# Mutating a helical minibinder against a Desulfatibacillum thioesterase superfamily protein

The site on this thioesterase superfamily protein from Desulfatibacillum poses a problem of mixed chemistry. A short N-terminal helix runs into a loop where acidic side chains, hydrophobic side chains and backbone polar groups lie close together, with arginines on either side. A binder must cover the nonpolar surface without stranding the charges beside it. All structures and binding effects described here are computational predictions, with none measured.

Target sequence: MTDWKRVLDSLLEDSPDEPLITSRAHDTLGLPKLKKWSEGMVYAEWTFDERMGNSRGEVYGGFYAALGDTLSALAAMTVLKPDEIVKTTDLRVSYFRPMKEGVVHATAVVINRSRTTVHVEVDFKNSAGKLLAKAYATHQAVKPVQV

Starting binder, 94 residues: HRSPPAAYEGMTPEEAEATRLLRRIFRRLNRILRDGPRPGHPPLFRRARRAAERIMARARRRDPDSPANQRLIALIERVLAAVDLAELQLRANQ

This is the structural model for those sequences.
Amino acid sequence: MTDWKRVLDSLLEDSPDEPLITSRAHDTLGLPKLKKWSEGMVYAEWTFDERMGNSRGEVYGGFYAALGDTLSALAAMTVLKPDEIVKTTDLRVSYFRPMKEGVVHATAVVINRSRTTVHVEVDFKNSAGKLLAKAYATHQAVKPVQV
Amino acid sequence: HRSPPAAYEGMTPEEAEATRLLRRIFRRLNRILRDGPRPGHPPLFRRARRAAERIMARARRRDPDSPANQRLIALIERVLAAVDLAELQLRANQ
Repeated sequence: MTDWKRVLDSLLEDSPDEPLITSRAHDTLGLPKLKKWSEGMVYAEWTFDERMGNSRGEVYGGFYAALGDTLSALAAMTVLKPDEIVKTTDLRVSYFRPMKEGVVHATAVVINRSRTTVHVEVDFKNSAGKLLAKAYATHQAVKPVQV
Repeated sequence: HRSPPAAYEGMTPEEAEATRLLRRIFRRLNRILRDGPRPGHPPLFRRARRAAERIMARARRRDPDSPANQRLIALIERVLAAVDLAELQLRANQ
């Protein structure tokens, strides 16, 4: 049984000096901590890091996919039952605008939860509010210990 | 007299000892989460949970408005979150 609210609170960037580490991939990719969350929503900010720049010095498209995958799973966690986990079954990313510097504002919102499926959209915007990319993810909510 | 470190400000000796133990447990759980939990870890997870729950029971009997007690409770909650996530990650890998 998992207290998902306790887990999500521990992922906030204003947690104590040693925040909860969720995977090696998060550390390797330099994925941001959450700034805030609520039921059906998570929000994070990512400051441009040259290690995630493409050959033109723009944010690497694959980084939006990695961030979208992570944030959509966290958003799905906000609507999970204690005996459920999430498994990503689909991720699609559309790219609309390049960014060479500044902050990506990422908002993941649960748009629908059926019995076993959670649908999440992630908007990636610059500080002027312009859409940089959009991810759409489907997650399966499964009960690993019940069956 | 020397002031206590900020992390232990306003704590009784019991609270400070609990904080030291919980910080050690939390760091180990974070390393396990980073490296991937293994089938041999569940006894550690059970011990960590029992320790955190015992300390929480004592903390809840103390003054709810004490900043030191509130910090201790927040740390206990982080330990419990780490145990939950590590157990979940282990089950999901099987």

In the starting model, binder helix 1 lay along the target loop from E18 to I21 and reached target R24 and D27. Binder helix 3 covered the target's N-terminal segment, including W4, R6 and V7, and extended to target I85. In each round a script mutated the best design so far, and the variant was compared with that design. All mutations refer to the binder.

## 1. H1S + A7F + A74S + L88I

H1S + A7F + A74S + L88I was predicted to stabilize the complex and was carried forward. On helix 3, I88 kept the leucine's contacts with target W4 and I85 and added target P144. In the binder's N-terminal loop, F7 reached target P16, where alanine had made no lasting contact. Positions 1 and 74 stayed out of the interface, and binder R34 traded a backbone hydrogen bond with target R24 for packing against it. Wider nonpolar coverage may explain the gain, although no single mutation could be credited.

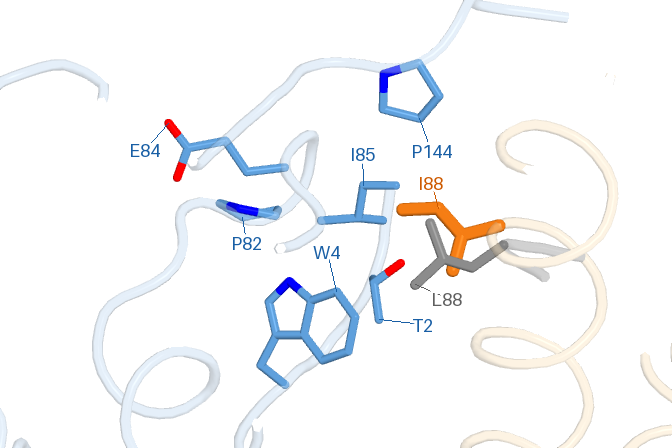
L88I near target W4, I85 and P144, with the old side chain in gray, the new one in orange and target residues in blue. These views use one predicted model apiece and draw its polar contacts as dashes; the discussion ignores those that don't recur across predictions.

## 2. L85A

L85A was predicted to destabilize the complex severely and was discarded. The leucine, on helix 3, had rested against target W4, and with alanine the binder could not be placed reliably. Shortening the side chain to a methyl group probably left an important hydrophobic patch unfilled.

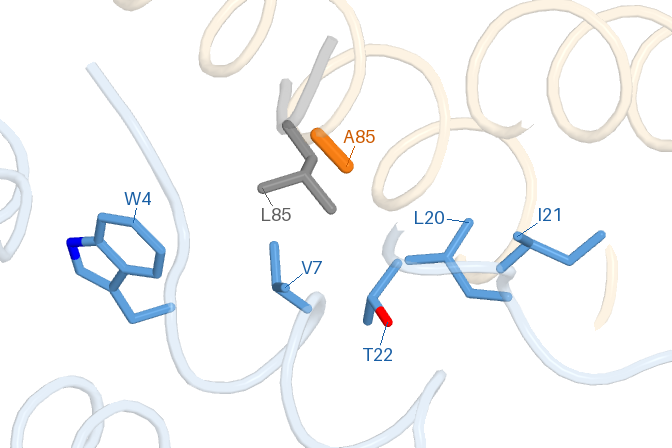
L85A with target W4, V7, L20 and I21.

## 3. R23K

Predicted stability fell with R23K, which was not kept. On helix 1, arginine had both lain against target D17 and formed a salt bridge with it, whereas lysine kept only the salt bridge. Binder L33 gained contact with target I21, but the links from binder R34, A81 and D84 to target D27, V7 and D3, respectively, were lost. The broad, flat guanidinium group may hold this acidic loop in a way that charge alone cannot.

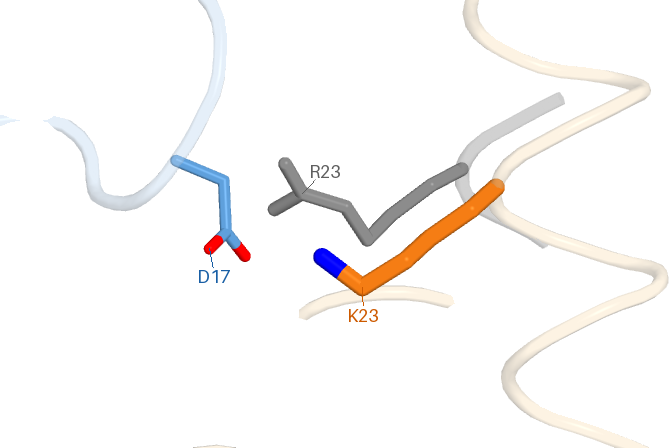
R23K beside target D17.

## 4. D84E + I88D

D84E + I88D was predicted to destabilize the complex greatly and was rejected. Binder D84 had touched target T2 and hydrogen-bonded to the backbone of target D3, while I88 had met target W4, I85 and P144. The variant had no dependable binding mode. A carboxylate would be costly among those nonpolar groups, and the longer glutamate may have misplaced the hydrogen bond, but the two effects were not separated.

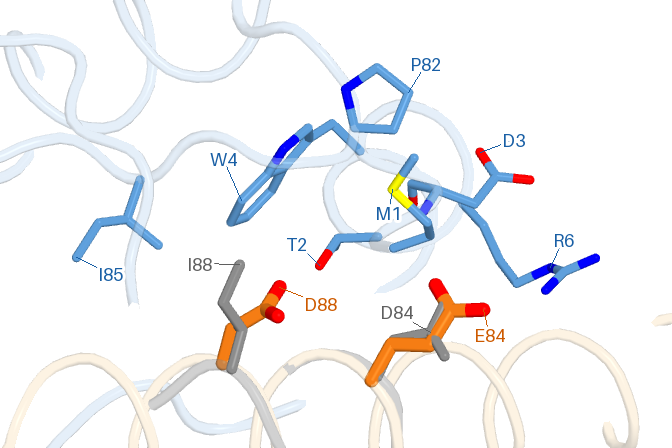
D84E + I88D laid onto the earlier design's pose, near target T2, D3, W4 and I85.

## 5. I55T + E77N

With I55T + E77N the complex was predicted to become more stable, and this variant became the best design so far. Position 55, on helix 2, did not engage the target before or after. On helix 3, N77 lay against target R6 as the glutamate had, and binder R78 lost a hydrogen bond to the backbone of target E18. These contacts did not explain the improvement.

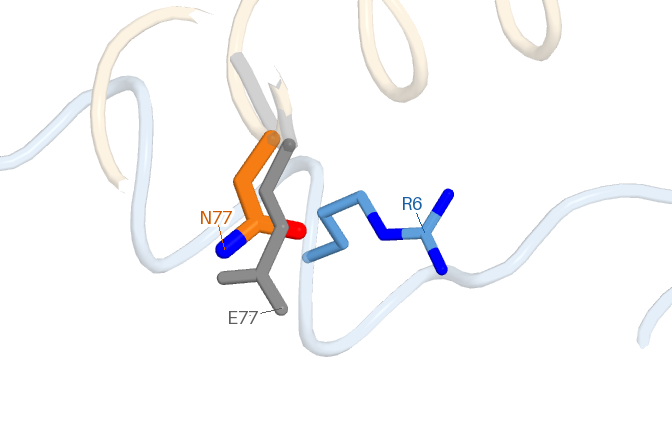
E77N beside target R6.

## 6. R34E + R78Y

A large predicted destabilization followed R34E + R78Y, and the pair was dropped. Binder R34, on helix 1, had contacted target I21 and R24 and formed a salt bridge with target D27. Binder R78, on helix 3, had only grazed target S10 and the stretch from S15 to E18. No reliable pose emerged. Glutamate may have repelled target D27, while tyrosine put a bulky ring in place of a positive charge near the acidic loop.

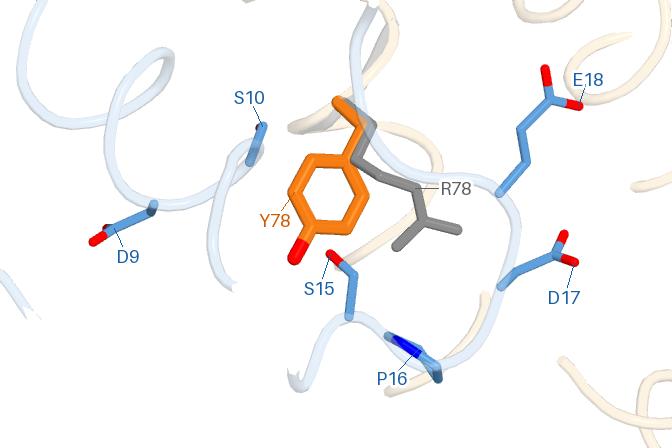
R78Y laid onto the earlier design's pose, near target S10, P16, D17 and E18.

## 7. R78Y + D84L

R78Y + D84L was predicted to destabilize the complex sharply and was not adopted. The binder again lacked a well-defined position. Leucine could not reproduce the side-chain hydrogen bond from binder D84 to the backbone of target D3. The recurrence of R78Y suggested that tyrosine fitted poorly beside the target loop, but in both rounds its partner mutation offered another explanation.

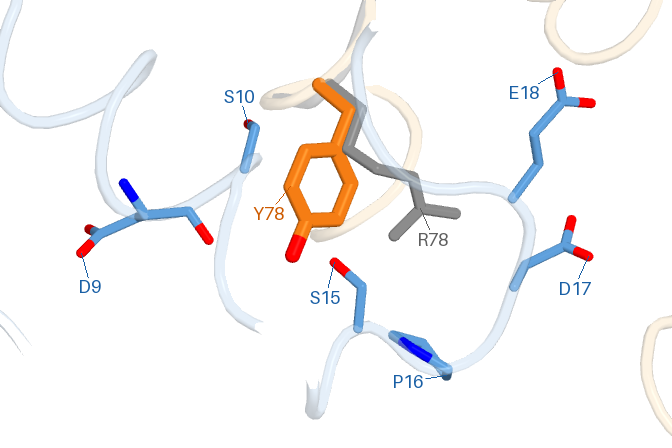
R78Y laid onto the earlier design's pose, with target S10 and the loop from S15 to E18.

## 8. A82F

On its own, A82F was predicted to destabilize the complex heavily, so alanine stayed. This helix 3 residue had made only marginal contact with target L20, yet phenylalanine left the model without a convincing pose. There was probably too little room for a ring, either against the target or within the binder.

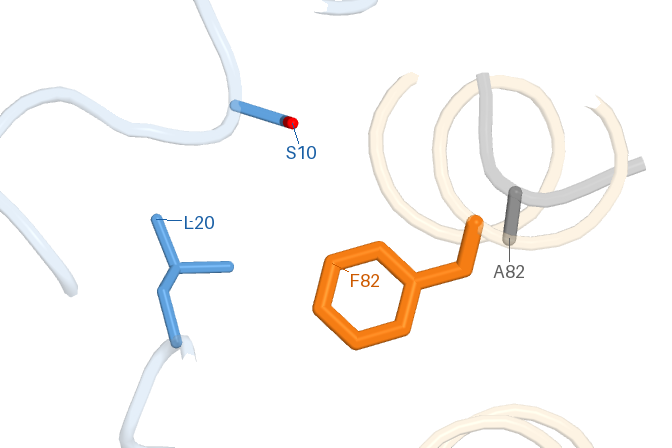
A82F with target S10 and L20.

## 9. R23M + N77L + A81S + Q94M

R23M + N77L + A81S + Q94M brought a steep drop in predicted stability and was set aside. The placement of the variant was uncertain. Methionine could not preserve the salt bridge from position 23 to target D17, leucine replaced a polar group beside target R6, and serine added a hydroxyl where A81 had fitted against target R6 and V7. The terminal Q94 had only brushed target V147. Any of the first three mutations could plausibly have contributed.

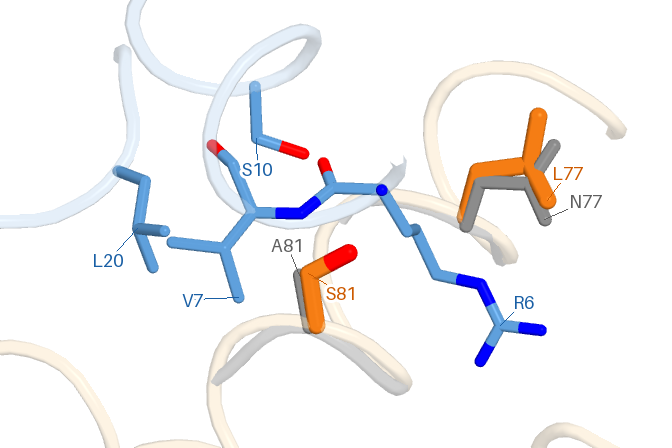
N77L + A81S laid onto the earlier design's pose, near target R6, V7 and S10.

## 10. R23E

The charge reversal R23E was predicted to destabilize the complex, and arginine was retained. Glutamate lost the salt bridge with target D17 and found no other stable partner. The hydrogen bond from binder N30 to target E18 also disappeared, as did contact between binder A92 and target P144. Together with round 3, this suggested that the acidic loop favored both the charge and the shape of arginine.

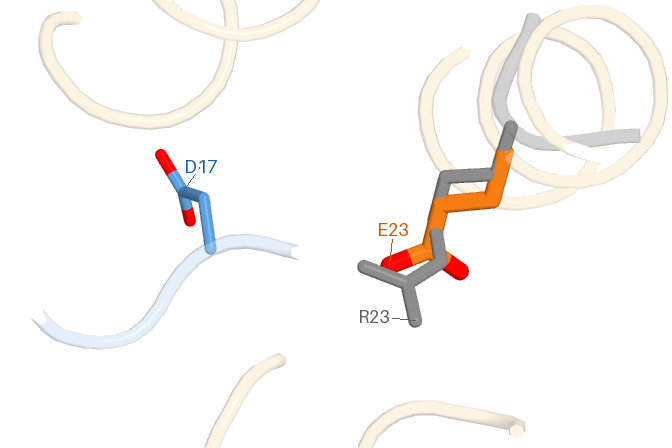
R23E beside target D17.

## 11. R34L

R34L was predicted to stabilize the complex and was incorporated into the best design so far. Leucine gave up the salt bridge with target D27, kept contact with target I21 and R24, and added target S23. Binder R27 settled against target E18, while binder N30 lost its hydrogen bond to that residue. A compact nonpolar side chain apparently suited this spot better than a positive charge next to target R24.

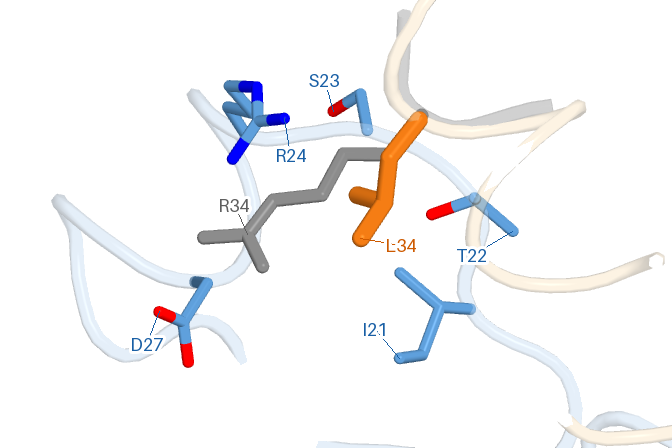
R34L with target I21, S23, R24 and D27.

## 12. F26K + G40E + L72H + I73V

The complex was predicted to be far less stable with F26K + G40E + L72H + I73V, and none was kept. On helix 1, F26 had covered target E18, P19 and L20, whereas lysine only hydrogen-bonded to the E18 backbone. Binder N30 lost its hydrogen bonds to the backbone of target P19 and I21, and binder R27 left target E18. The loop therefore seemed more loosely held. The other three positions made no persistent target contact, but their mutations could have disturbed the binder's fold.

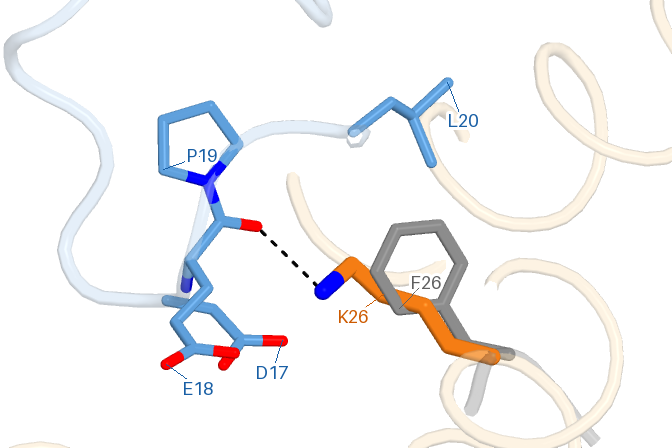
F26K with target D17, E18, P19 and L20.

## 13. F26I + L33M

F26I + L33M was predicted to destabilize the complex and went no further. Isoleucine retained only target E18 from the phenylalanine's contacts. Further along helix 1, methionine lay against target I21 and T22, where leucine had skimmed L20 and I21. Binder R23 gained a salt bridge with target E18, and binder N30 met target L20. However, binder L34, D84 and L85 lost their links to target S23, D3 and W4, respectively. Gains along helix 1 may have come at the expense of seating helix 3.

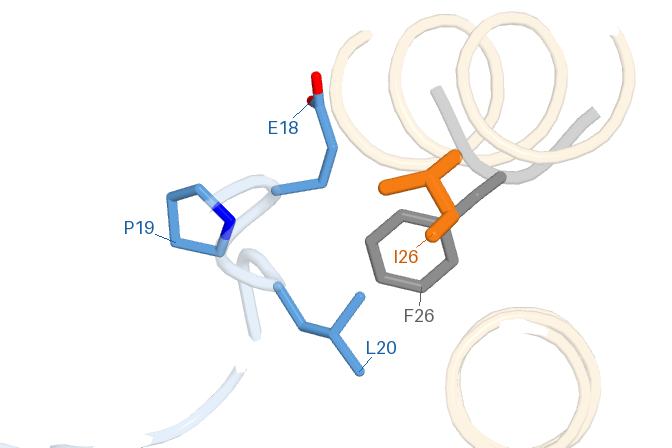
F26I with target E18, P19 and L20.

## 14. F7Y + L33Q + R78K + D84G

F7Y + L33Q + R78K + D84G was predicted to destabilize the complex markedly and was abandoned. No trustworthy arrangement was found. Binder F7 had by then lain against target D17, L33 had lightly touched target L20 and I21, and R78 had skirted the acidic loop. Glycine removed the side chain that bonded to the backbone of target D3 and may also have loosened helix 3, though its share of the loss was unknown.

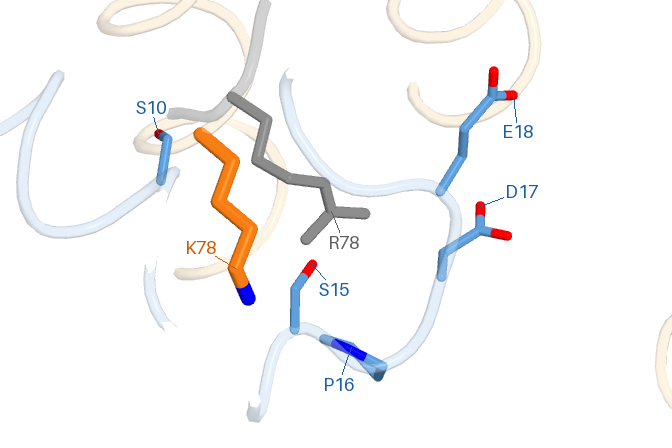
R78K laid onto the earlier design's pose, near target S10, P16, D17 and E18.

## 15. D35T + A82M + I88F + Q94K

Predicted stability dropped greatly with D35T + A82M + I88F + Q94K, leaving the best design so far unchanged. The variant could not be docked with any certainty. Threonine removed the charge with which binder D35 had paired with target R24. Methionine added bulk near target L20, recalling round 8, and phenylalanine may have crowded the space that I88 occupied among target D83, I85 and P144. Position 94 had been peripheral, and no individual cause was established.

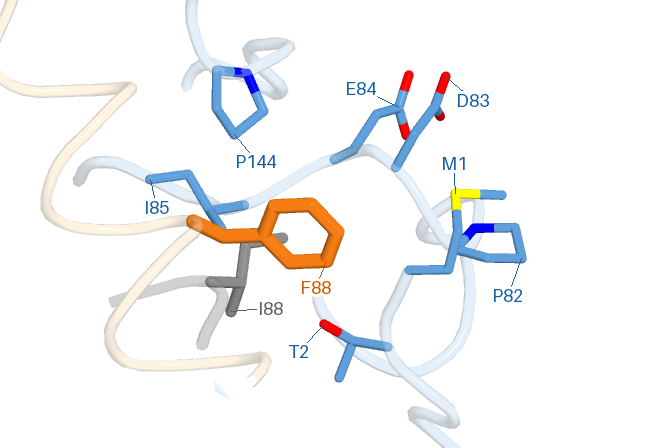
I88F laid onto the earlier design's pose, near target D83, I85 and P144.

## 16. E9A

E9A was predicted to leave the stability of the complex essentially unchanged and was not carried forward. Neither side chain at this loop position engaged the target, consistent with a neutral result. Binder L34 lost contact with target S23 at no evident cost.

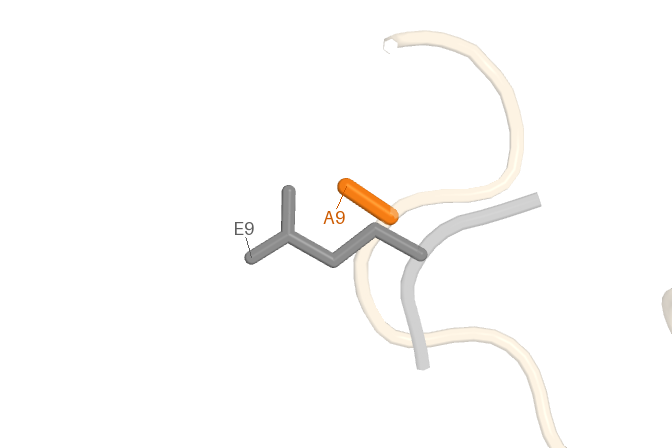
E9A, with no target residue close enough to be drawn.

## 17. P4L + F26L

P4L + F26L was predicted to stabilize the complex, and both mutations were kept. Position 4, in the N-terminal loop, remained outside the interface. L26 touched target E18 but gave up P19 and L20. Meanwhile binder R23 gained a salt bridge with target E18, binder L34 a backbone hydrogen bond with target R24, and binder R78 a contact with target P19. The smaller side chain may have let its neighbors approach the loop. Isoleucine had made the same direct contact in round 13 with the opposite outcome, so side-chain shape or the accompanying mutations presumably mattered.

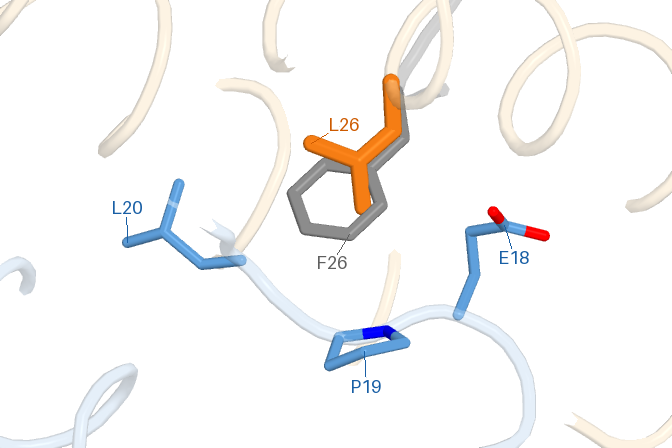
F26L with target E18, P19 and L20.

## 18. L26A + L34Q + A81E + A92K

L26A + L34Q + A81E + A92K was predicted to destabilize the complex severely and was rejected. The model offered no secure pose. Alanine shortened the side chain facing target E18, and glutamine placed a polar group beside target I21. Large charged residues replaced the alanines that had fitted against target R6 and V7 (position 81) and target P144 (position 92). Lost nonpolar contact and crowding were both plausible causes.

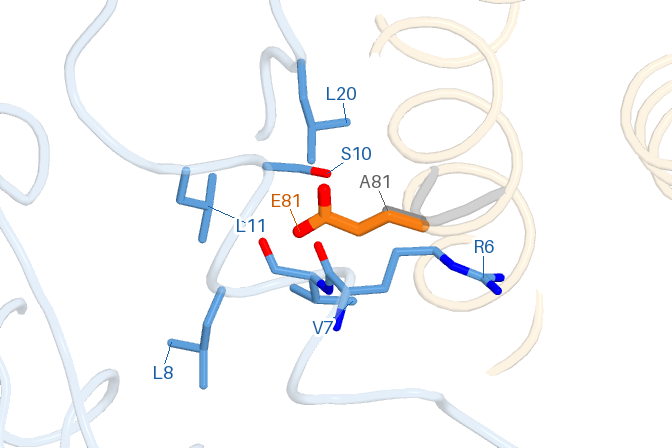
A81E laid onto the earlier design's pose, near target R6, V7, S10 and L20.

## The resulting design

The best design overall came from round 17 and carried H1S + P4L + A7F + F26L + R34L + I55T + A74S + E77N + L88I. It was predicted to form a far more stable complex than the starting binder, and its interface was modelled with confidence.

Final sequence: SRSLPAFYEGMTPEEAEATRLLRRILRRLNRILLDGPRPGHPPLFRRARRAAERTMARARRRDPDSPANQRLISLINRVLAAVDLAEIQLRANQ

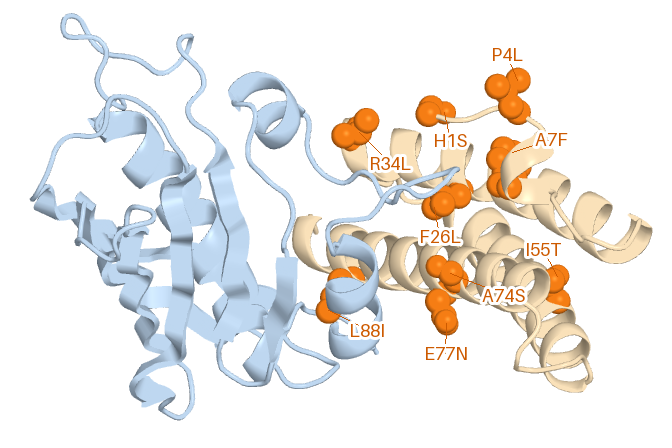
The whole final complex, with the target in pale blue, the binder in pale orange and side chains that differ from the start as orange spheres.

## What the predictions favored at this site

Along helix 1, the predictions favored positive charge facing the acidic loop and moderate hydrophobic bulk beside it. Binder R23 paired with target D17 and E18, and binder R27 with E18. Binder N30 hydrogen-bonded to the backbone of target P19 and I21, and binder D35 paired with target R24. Leucine was preferred to arginine at position 34, against target I21, S23 and R24, and served at position 26. From the N-terminal loop, binder F7 rested against target D17.

Along helix 3, they favored a close fit: leucine at 85 against target W4 and V7, isoleucine at 88 against target I85 and P144, and alanine at 81 and 82. Binder N77 and L80 flanked target R6, R78 bonded to the backbone of target E18, and D84 to that of target D3.

Single mutations gave the clearest grounds for avoiding lysine or glutamate at 23, alanine at 85 and an aromatic ring at 82. With less certainty, because the mutations came in groups, the predictions also disfavored replacing R78 or D84, putting charge or a ring at 88, and introducing polar side chains at 26, 34 or 81.